# Replacements in a nanobody modeled against a Hirsutella chromo domain protein

The starting design is a 125-residue nanobody (VHH) that sits against a chromo domain-containing protein from Hirsutella rhossiliensis, mainly through its CDR3 loop, with support from CDR1, CDR2 and the framework. All structures and effects on binding described here are computed, and none has been tested experimentally.

Target sequence: MQGEKLWAIEAILDSKRTKQKGFQYHILWRGFDLEQATWEPLQNVVNAHIAIRDFEKHSKNKPRPTKQEVQNARLQAQQDVEESEAME

Starting design: QVQLVESGGGLVQTGGSLRLSCAASGRISSNYLFGWFRQAPGKEREFVSSIRWSDGSTFYANSVKGRFTISRDNAKNTVYLQMNSLKAEDTAVYYCAASKNVPSPGMSVESVDYWGQGTQVTVSS

Modelled complex:
């Protein structure tokens, strides 16, 4: 919902893995139209546990992130926060 | 610390155009989002548009999509909002905003780390 600290994920629509960008989820944001859905890198959505579970339950033939990809995404998310704070 | 200074507001007739500028000073990381919010009298501040500093990707509120264009000039640390086909409902104070590490394509008021002082845009018929 707009007005909250973080934008809420309405649903994960799709997933893909490419050589250029690695694993990504296609995200529908709550309060926005379907055409405004965005492809997000895993580090931006690692904590969306309910949305991920729902997507995996209903999407048999779509790629899932490996354990290593999840671990790398969590490390990247933490490093981004630390880098931003250190630059202040 | 990041400081944001807006300019370019003013009075314009319906159907007209304005270009807002936001000069950013201080340390800027590639993972920052920059963007614009607006607030009409008696209303809550609402998201207008954003741009991610790292790759220039953009996102727009439905009410401005197709009419407004956000852009940046990396060399000047400046963000622009080109506003075309202006309507009376676009009348508001426009605020430049930045967020340090937002895992979404845009911002909410609560996720903004730095605000500008605002510039008035008035659209008259």
């Amino acid at each position: 919902m707009q007005g909250e600290k973080l934008w809420a994920i309405e649903a994960i629509l799709d997933s893909k893995r490419t050589k250029q960008k690695g694993f990504q989820y296609h995200i529908l944001w709550r309060g926005f139209d379907l055409e405004q859905a965005t492809w997000e890198p895993l580090q931006n959505v690692v904590n969306a546990h309910i949305a991920i579970r729902d997507f995996e339950k209903h999407s048999k033939n779509k790629p899932r992130p490996t354990k290593q990809e999840v671990q790398n995404a969590r490390l990247q998310a933490q490093q981004d926060v630390e880098e931003s704070e250190a630059m202040e | 610390q990041v400081q944001l200074v807006e300019s370019g507001g003013g009075l314009v007739q319906t159907g007209g155009s304005l270009r807002l500028s936001c000069a950013a000073s201080g340390r800027i990381s590639s993972n920052y989002l920059f963007g614009w919010f607006r607030q009409a009298p008696g209303k809550e501040r609402e998201f207008v548009s954003s741009i991610r500093w790292s790759d220039g990707s953009t996102f727009y509120a439905n009410s401005v999509k197709g009419r407004f264009t956000i852009s940046r000039d990396n060399a000047k640390n400046t963000v622009y909002l080109q506003m075309n086909s202006l309507k009376a409902e676009d009348t508001a104070v426009y605020y430049c905003a930045a967020s340090k590490n937002v895992p979404s394509p845009g911002m909410s008021v609560e996720s903004v780390d730095y605000w500008g002082q605002g510039t008035q845009v008035t659209v008259s018929s």

Numbering is sequential along each chain and follows no antibody scheme. In CDR3, binder S104 and P105 lie against the target tryptophans W7 and W29, while K100 and Y114 reach target E88. CDR1 rests on target M87. Binder F47 and F59 add aromatic packing, and framework K65 forms a salt bridge with target E35.

## Round 1: G106Y

G106Y puts a tyrosine in place of a CDR3 glycine that only grazes target W7. Predicted affinity is essentially unchanged, and the starting design is kept. The tyrosine lies against target W29 and F32, and binder N31 settles onto target D80, but binder K65 loses its salt bridge. The gains and the loss may cancel.

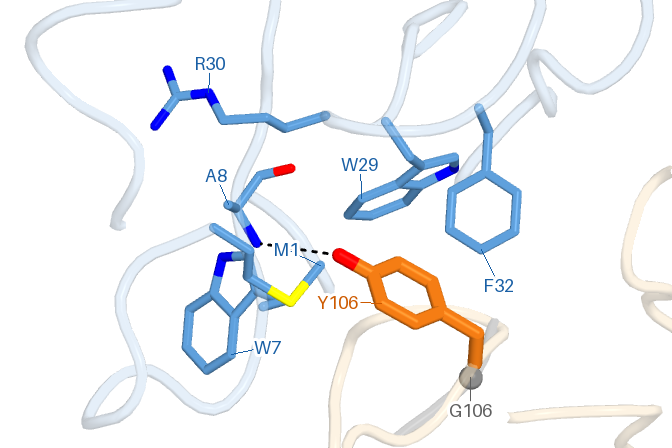
G106Y near target W7, W29 and F32, with the old residue in gray, the new one in orange and target residues in blue. Here and below, any dashes link polar atoms that lie close in one sampled model; some don't hold up in repeat predictions, and the text doesn't count them.

## Round 2: P105Y and Y114R

P105Y replaces the CDR3 proline resting on target W7, W29 and T38, and Y114R replaces the tyrosine hydrogen-bonded to target E88. Predicted affinity decreases sharply, and both are discarded. The variant cannot be placed reliably on the target. Losing proline's backbone constraint may disturb the loop, although either replacement could be responsible.

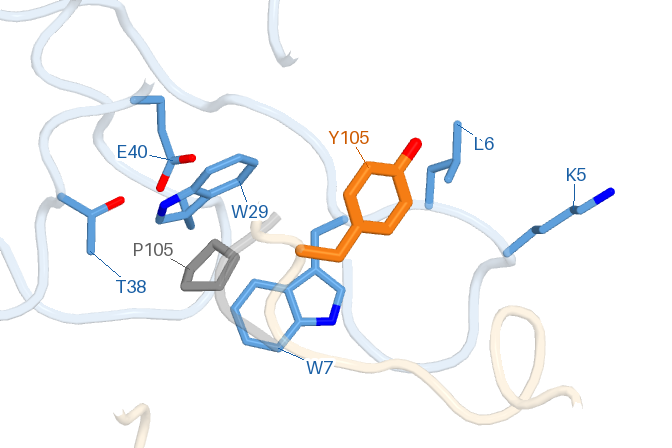
P105Y, with the variant overlaid on the earlier design's pose, near target W7, W29, T38 and E40.

## Round 3: R52W

R52W changes a CDR2 arginine that has marginal contact with target N44. The variant is expected to be a much weaker binder and is dropped. No dependable binding geometry emerges. Target E40 is nearby, so a flexible, positive side chain may suit this polar spot better than a bulky, neutral ring.

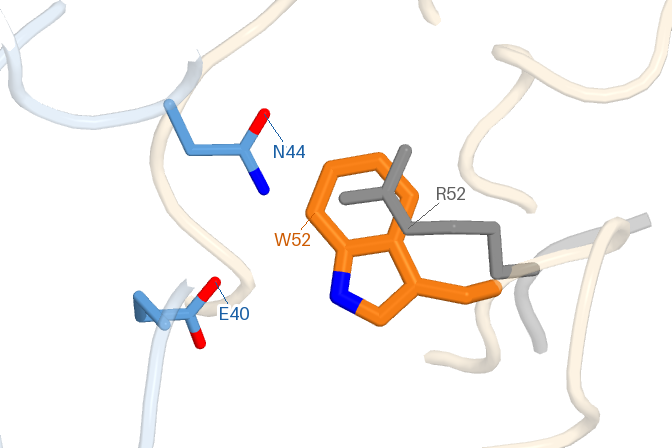
R52W beside target E40 and N44.

## Round 4: S108L

S108L removes a CDR3 hydroxyl that hydrogen-bonds to the backbone of target E4 and K5. The predicted effect is neutral, so serine stays. Leucine finds no lasting partner and binder P103 leaves target L6, while binder N101 gains a hydrogen bond to target S84. The serine's bonds appear dispensable or easily compensated.

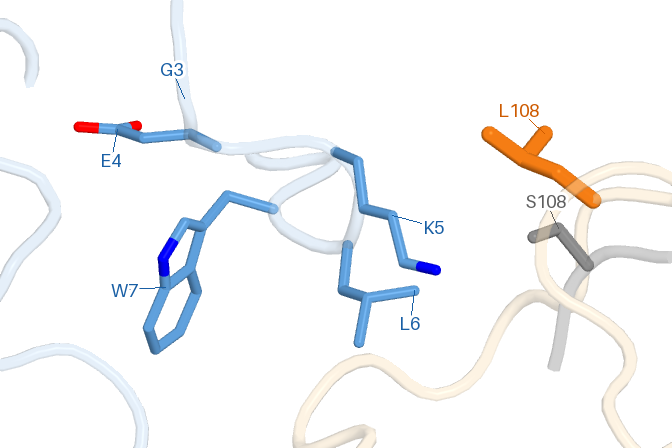
S108L alongside target residues G3 to W7.

## Round 5: P103F and S104A

In CDR3, P103F replaces a proline touching target L6 and N44, and S104A trims a serine lying against target W7 and W29. Predicted affinity holds about level, and neither is adopted. Phenylalanine retains only the N44 contact, whereas alanine keeps both tryptophans, suggesting that this packing needs no hydroxyl. Further contacts, from binder N101 to target S84 and binder P105 to target F32, bring no net benefit.

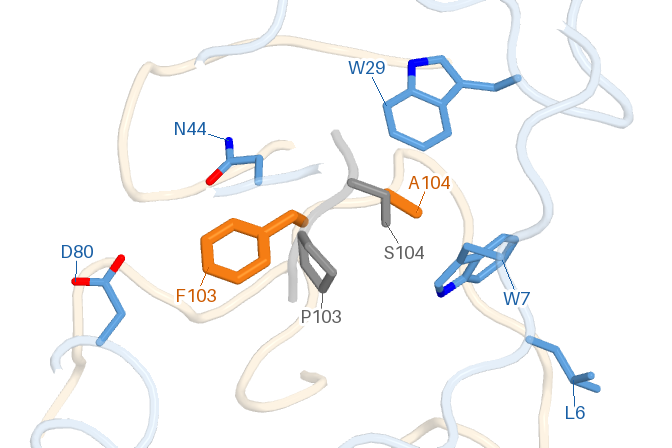
P103F and S104A with target L6, W7, W29, N44 and D80.

## Round 6: N31V and P105N

N31V alters a CDR1 asparagine at the fringe of target D80 and S84, while P105N replaces the proline against target W7, W29 and T38. The predicted effect is strongly negative, and the pair is rejected. The model gives no trustworthy placement. A flexible, polar asparagine may be a poor substitute for proline on an aromatic surface, but its effect cannot be separated from the valine's.

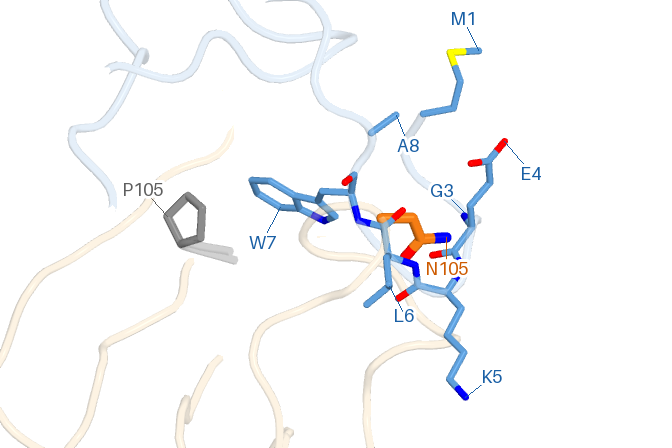
P105N, with the variant superimposed on the earlier design's pose, near target K5, L6 and W7.

## Round 7: N101Y and S111T

N101Y enlarges a CDR3 residue that contacts target D80, and S111T adds a methyl group to one that contacts target K5. Affinity is expected to stay about the same, so the starting design remains. The tyrosine spans target D80 and V81, while the threonine nearly loses K5, possibly trading a small gain for a small loss.

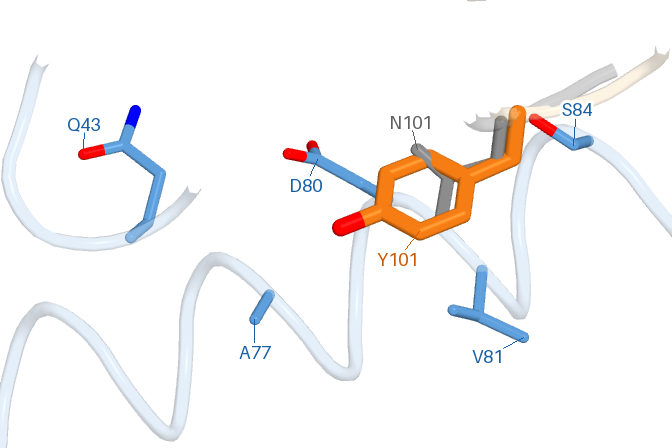
N101Y near target Q43, A77, D80, V81 and S84.

## Round 8: K100N and S108E

K100N removes the CDR3 lysine paired with target E88, and S108E replaces the serine bonded to the backbone of target E4 and K5. Together they leave predicted affinity much as it was and are not kept. The asparagine meets target S84, the glutamate skims target W7, and binder N31 closes on target D80. The lost salt bridge involves the last residue of the target sequence, where mobility may limit its value.

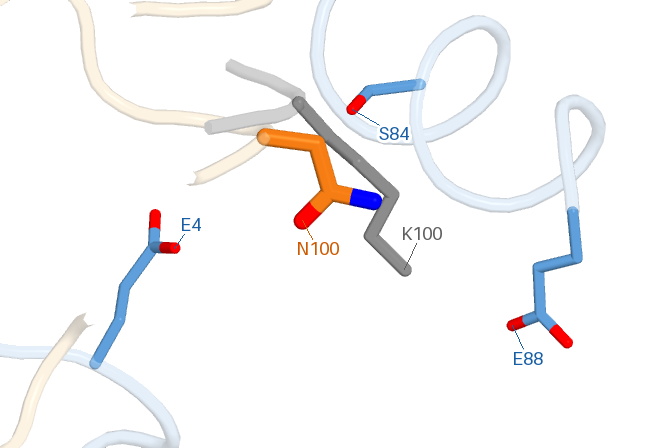
K100N with target E4, S84 and E88.

## Round 9: N31P

N31P introduces proline at the CDR1 position that lightly brushes target D80 and S84. No appreciable change in binding is predicted, and asparagine is retained. Proline sits more closely against both residues, but binder S29 loses target M87 and binder P103 loses target L6. Better local packing may be offset by these shifts.

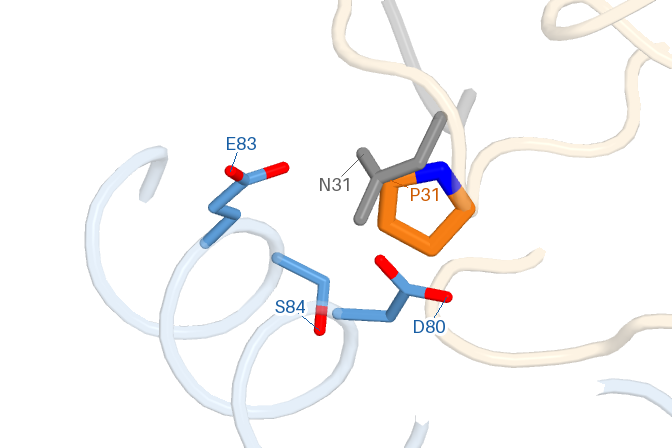
N31P beside target D80, E83 and S84.

## Round 10: P105L and M107F

P105L replaces the proline on target W7, W29 and T38, and M107F changes a CDR3 methionine whose backbone hydrogen-bonds to target W7. The pair is predicted to diminish binding and is set aside. Its position on the target is too uncertain to assign contacts. Both new side chains are hydrophobic, which suggests that hydrophobicity alone is insufficient in this part of the loop.

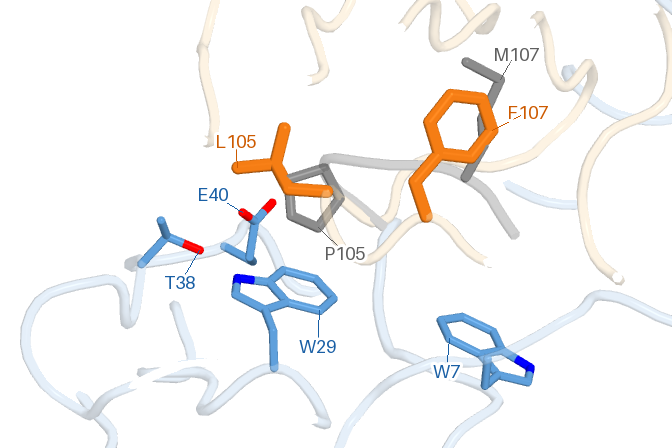
P105L and M107F with target W7, W29, T38 and E40.

## Round 11: R27K and P105R

R27K shortens a CDR1 arginine that lies on target M87 and bonds to its backbone, while P105R replaces the proline facing target W7, W29 and T38. The combination is expected to reduce affinity greatly, leaving the starting design as the best design so far. The modeled arrangement is unreliable. Arginine in place of proline is the more drastic change and the likelier cause, though neither replacement is isolated.

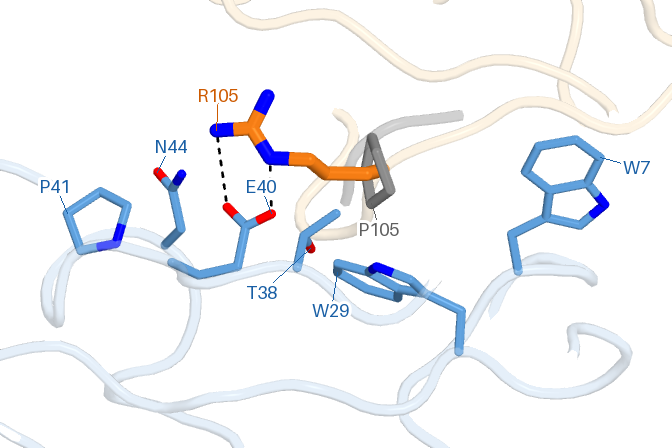
P105R near target W7, W29, T38, E40 and N44.

## Round 12: N31T

N31T places threonine at the CDR1 site where asparagine only just reaches target D80 and S84. Predicted affinity increases, and this variant becomes the best design so far. Threonine rests against D80 with no contacts lost elsewhere. Proline also reaches D80 but gives up other contacts, so the advantage may lie in a compact side chain that fits without disturbing its surroundings.

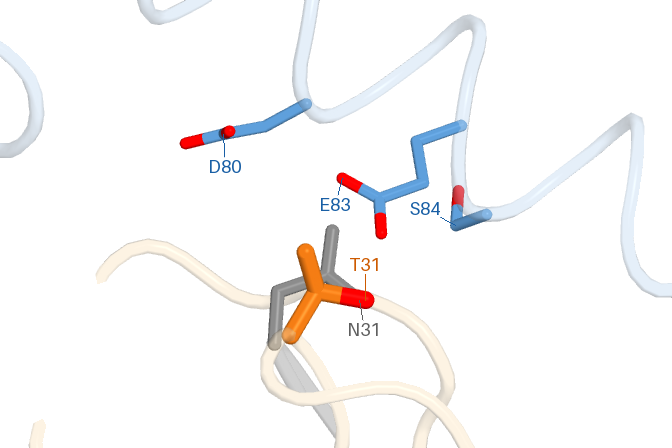
N31T beside target D80, E83 and S84.

## Round 13: E110Y

In the design carrying N31T, E110Y replaces a CDR3 glutamate lying against target G3 and K5. The predicted effect is negative, so glutamate stays. Tyrosine makes no persistent contact with the target. Lost packing, and perhaps the loss of a negative charge near target K5, could account for the decline.

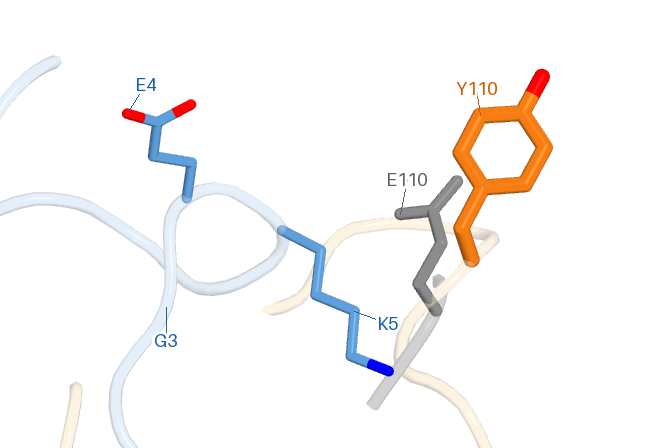
E110Y with target G3, E4 and K5.

## Round 14: I28F and M107G

I28F changes a CDR1 isoleucine in faint contact with target M87, and M107G removes the side chain of the CDR3 residue whose backbone bonds to target W7. The pair is expected to enhance affinity, and both join N31T in the best design so far.

Phenylalanine remains at the margin of M87, and glycine has no stable target contact. The gains appear elsewhere: binder Y32 hydrogen-bonds to the backbone of target S84, and binder P105 reaches target F32. The loops may be settling differently, but neither replacement can be credited alone.

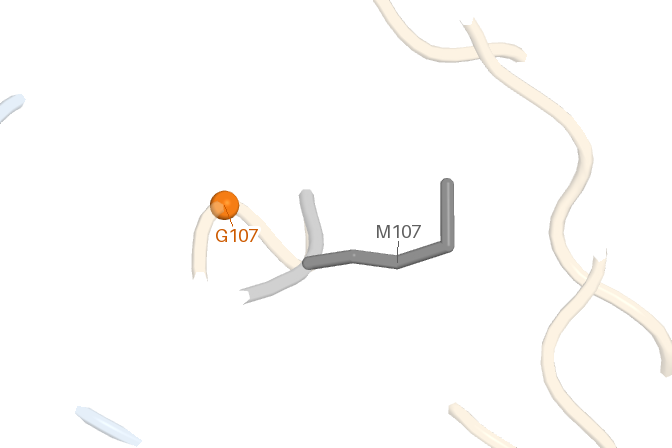
M107G, with the previous binder overlaid on the new pose and no target residue near enough to draw.

## Round 15: P103K

P103K puts lysine in place of a CDR3 proline that now touches target W7 and N44. The replacement is predicted to boost binding and is carried forward. Lysine keeps the N44 contact and forms a salt bridge with target D80. Binder R27 also gains a hydrogen bond to the backbone of target A86, while binder S104 leaves target W7. Charge pairing is a plausible explanation, since phenylalanine here, tried with S104A, brings no gain.

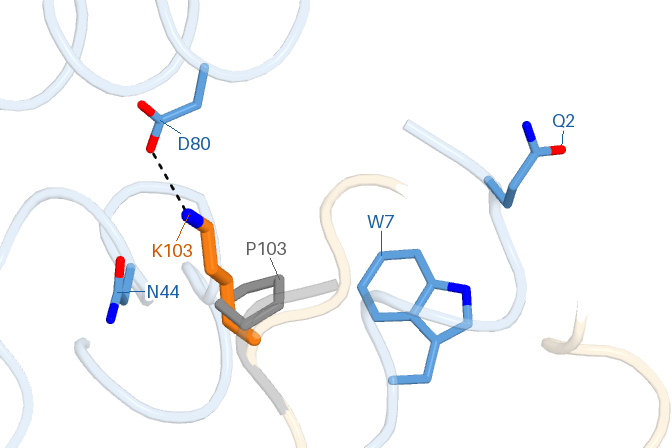
P103K with target Q2, W7, N44 and D80.

## Round 16: S29L

S29L enlarges a CDR1 serine nestled against target E83 and M87. The variant is expected to be a weaker binder and is not retained. Leucine fails to hold a target contact. Although binder F28 moves onto target M87, binder Q1, R27 and T31 lose their links to target M87, A86 and D80, respectively. The larger side chain probably shifts CDR1 out of its close fit with the helix.

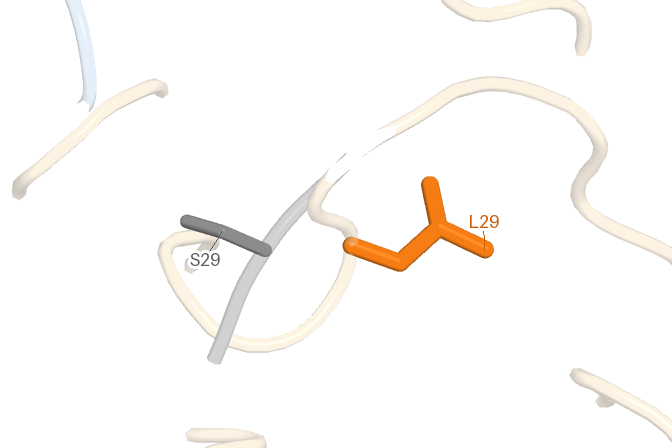
S29L, with the previous binder superimposed on the new pose and no target residue within drawing range.

## Round 17: S111E

S111E introduces a negative charge at a CDR3 serine that touches target K5. Predicted affinity shows little change, and the best design so far stands. Glutamate forms no sustained contact, even with that lysine. An opposite charge nearby does not guarantee a salt bridge, perhaps because both side chains can remain in water.

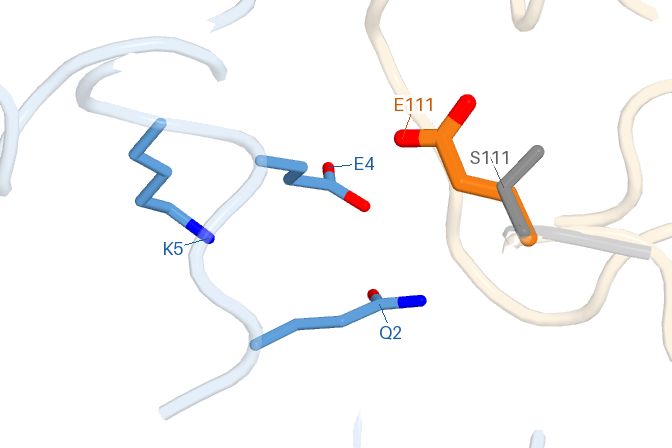
S111E with target Q2, E4 and K5.

## Round 18: P105A

P105A substitutes alanine for the CDR3 proline, which now lies against target W29 and F32. Predicted affinity decreases steeply, so proline is kept. Alanine touches the same residues. Binder F59 gains target W29 and binder K103 gains target W7, while binder R27 loses its bond to target A86. These contacts do not explain so large a drop. Proline's ring may hold the loop in shape, which would fit the decline of every variant that replaces it.

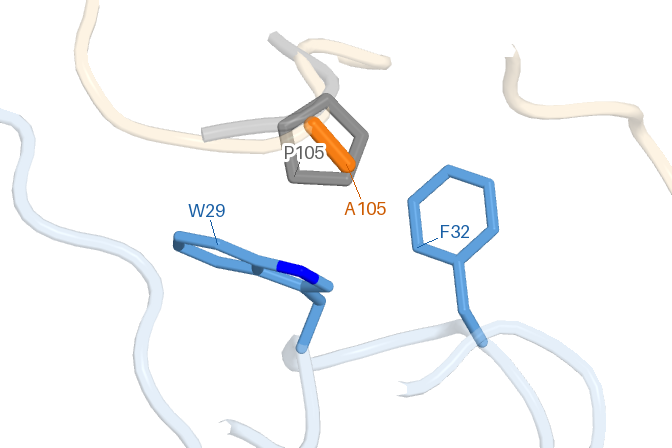
P105A beside target W29 and F32.

## The final design: I28F, N31T, P103K and M107G

The best design overall comes from round 15. It is expected to be a much stronger binder than the starting design, and its interface is modeled with confidence.

Final design: QVQLVESGGGLVQTGGSLRLSCAASGRFSSTYLFGWFRQAPGKEREFVSSIRWSDGSTFYANSVKGRFTISRDNAKNTVYLQMNSLKAEDTAVYYCAASKNVKSPGGSVESVDYWGQGTQVTVSS

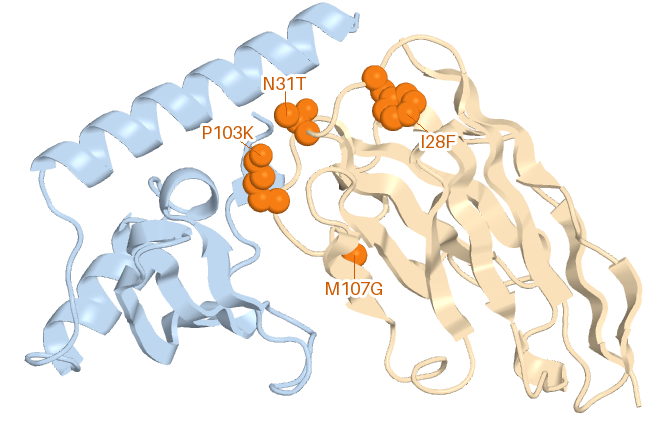
The final complex, with the target in pale blue, the binder in pale orange and side chains that differ from the start as orange spheres.

## What this target wants from a binder

The predictions favor proline at binder position 105, against target W29 and F32, with binder S104, F47 and F59 also covering this aromatic patch. Along the target's C-terminal helix they favor compact CDR1 side chains, serine at 29 and threonine at 31. Binder F28 and G107 are supported only as a pair.

Acidic target residues appear to suit positive partners. Binder K103 pairs with target D80, binder R52 with target E40, and binder K65 with target D33 and E35, though only the first two positions are probed by replacement. Near target K5, glutamate at binder position 110 is favored over tyrosine.

Binder positions 100, 101, 106, 108 and 111 tolerate the replacements tried, with no predicted benefit. The predictions argue against replacing binder P105, even with alanine, and against bulky hydrophobic side chains at binder positions 29, 52 and 110.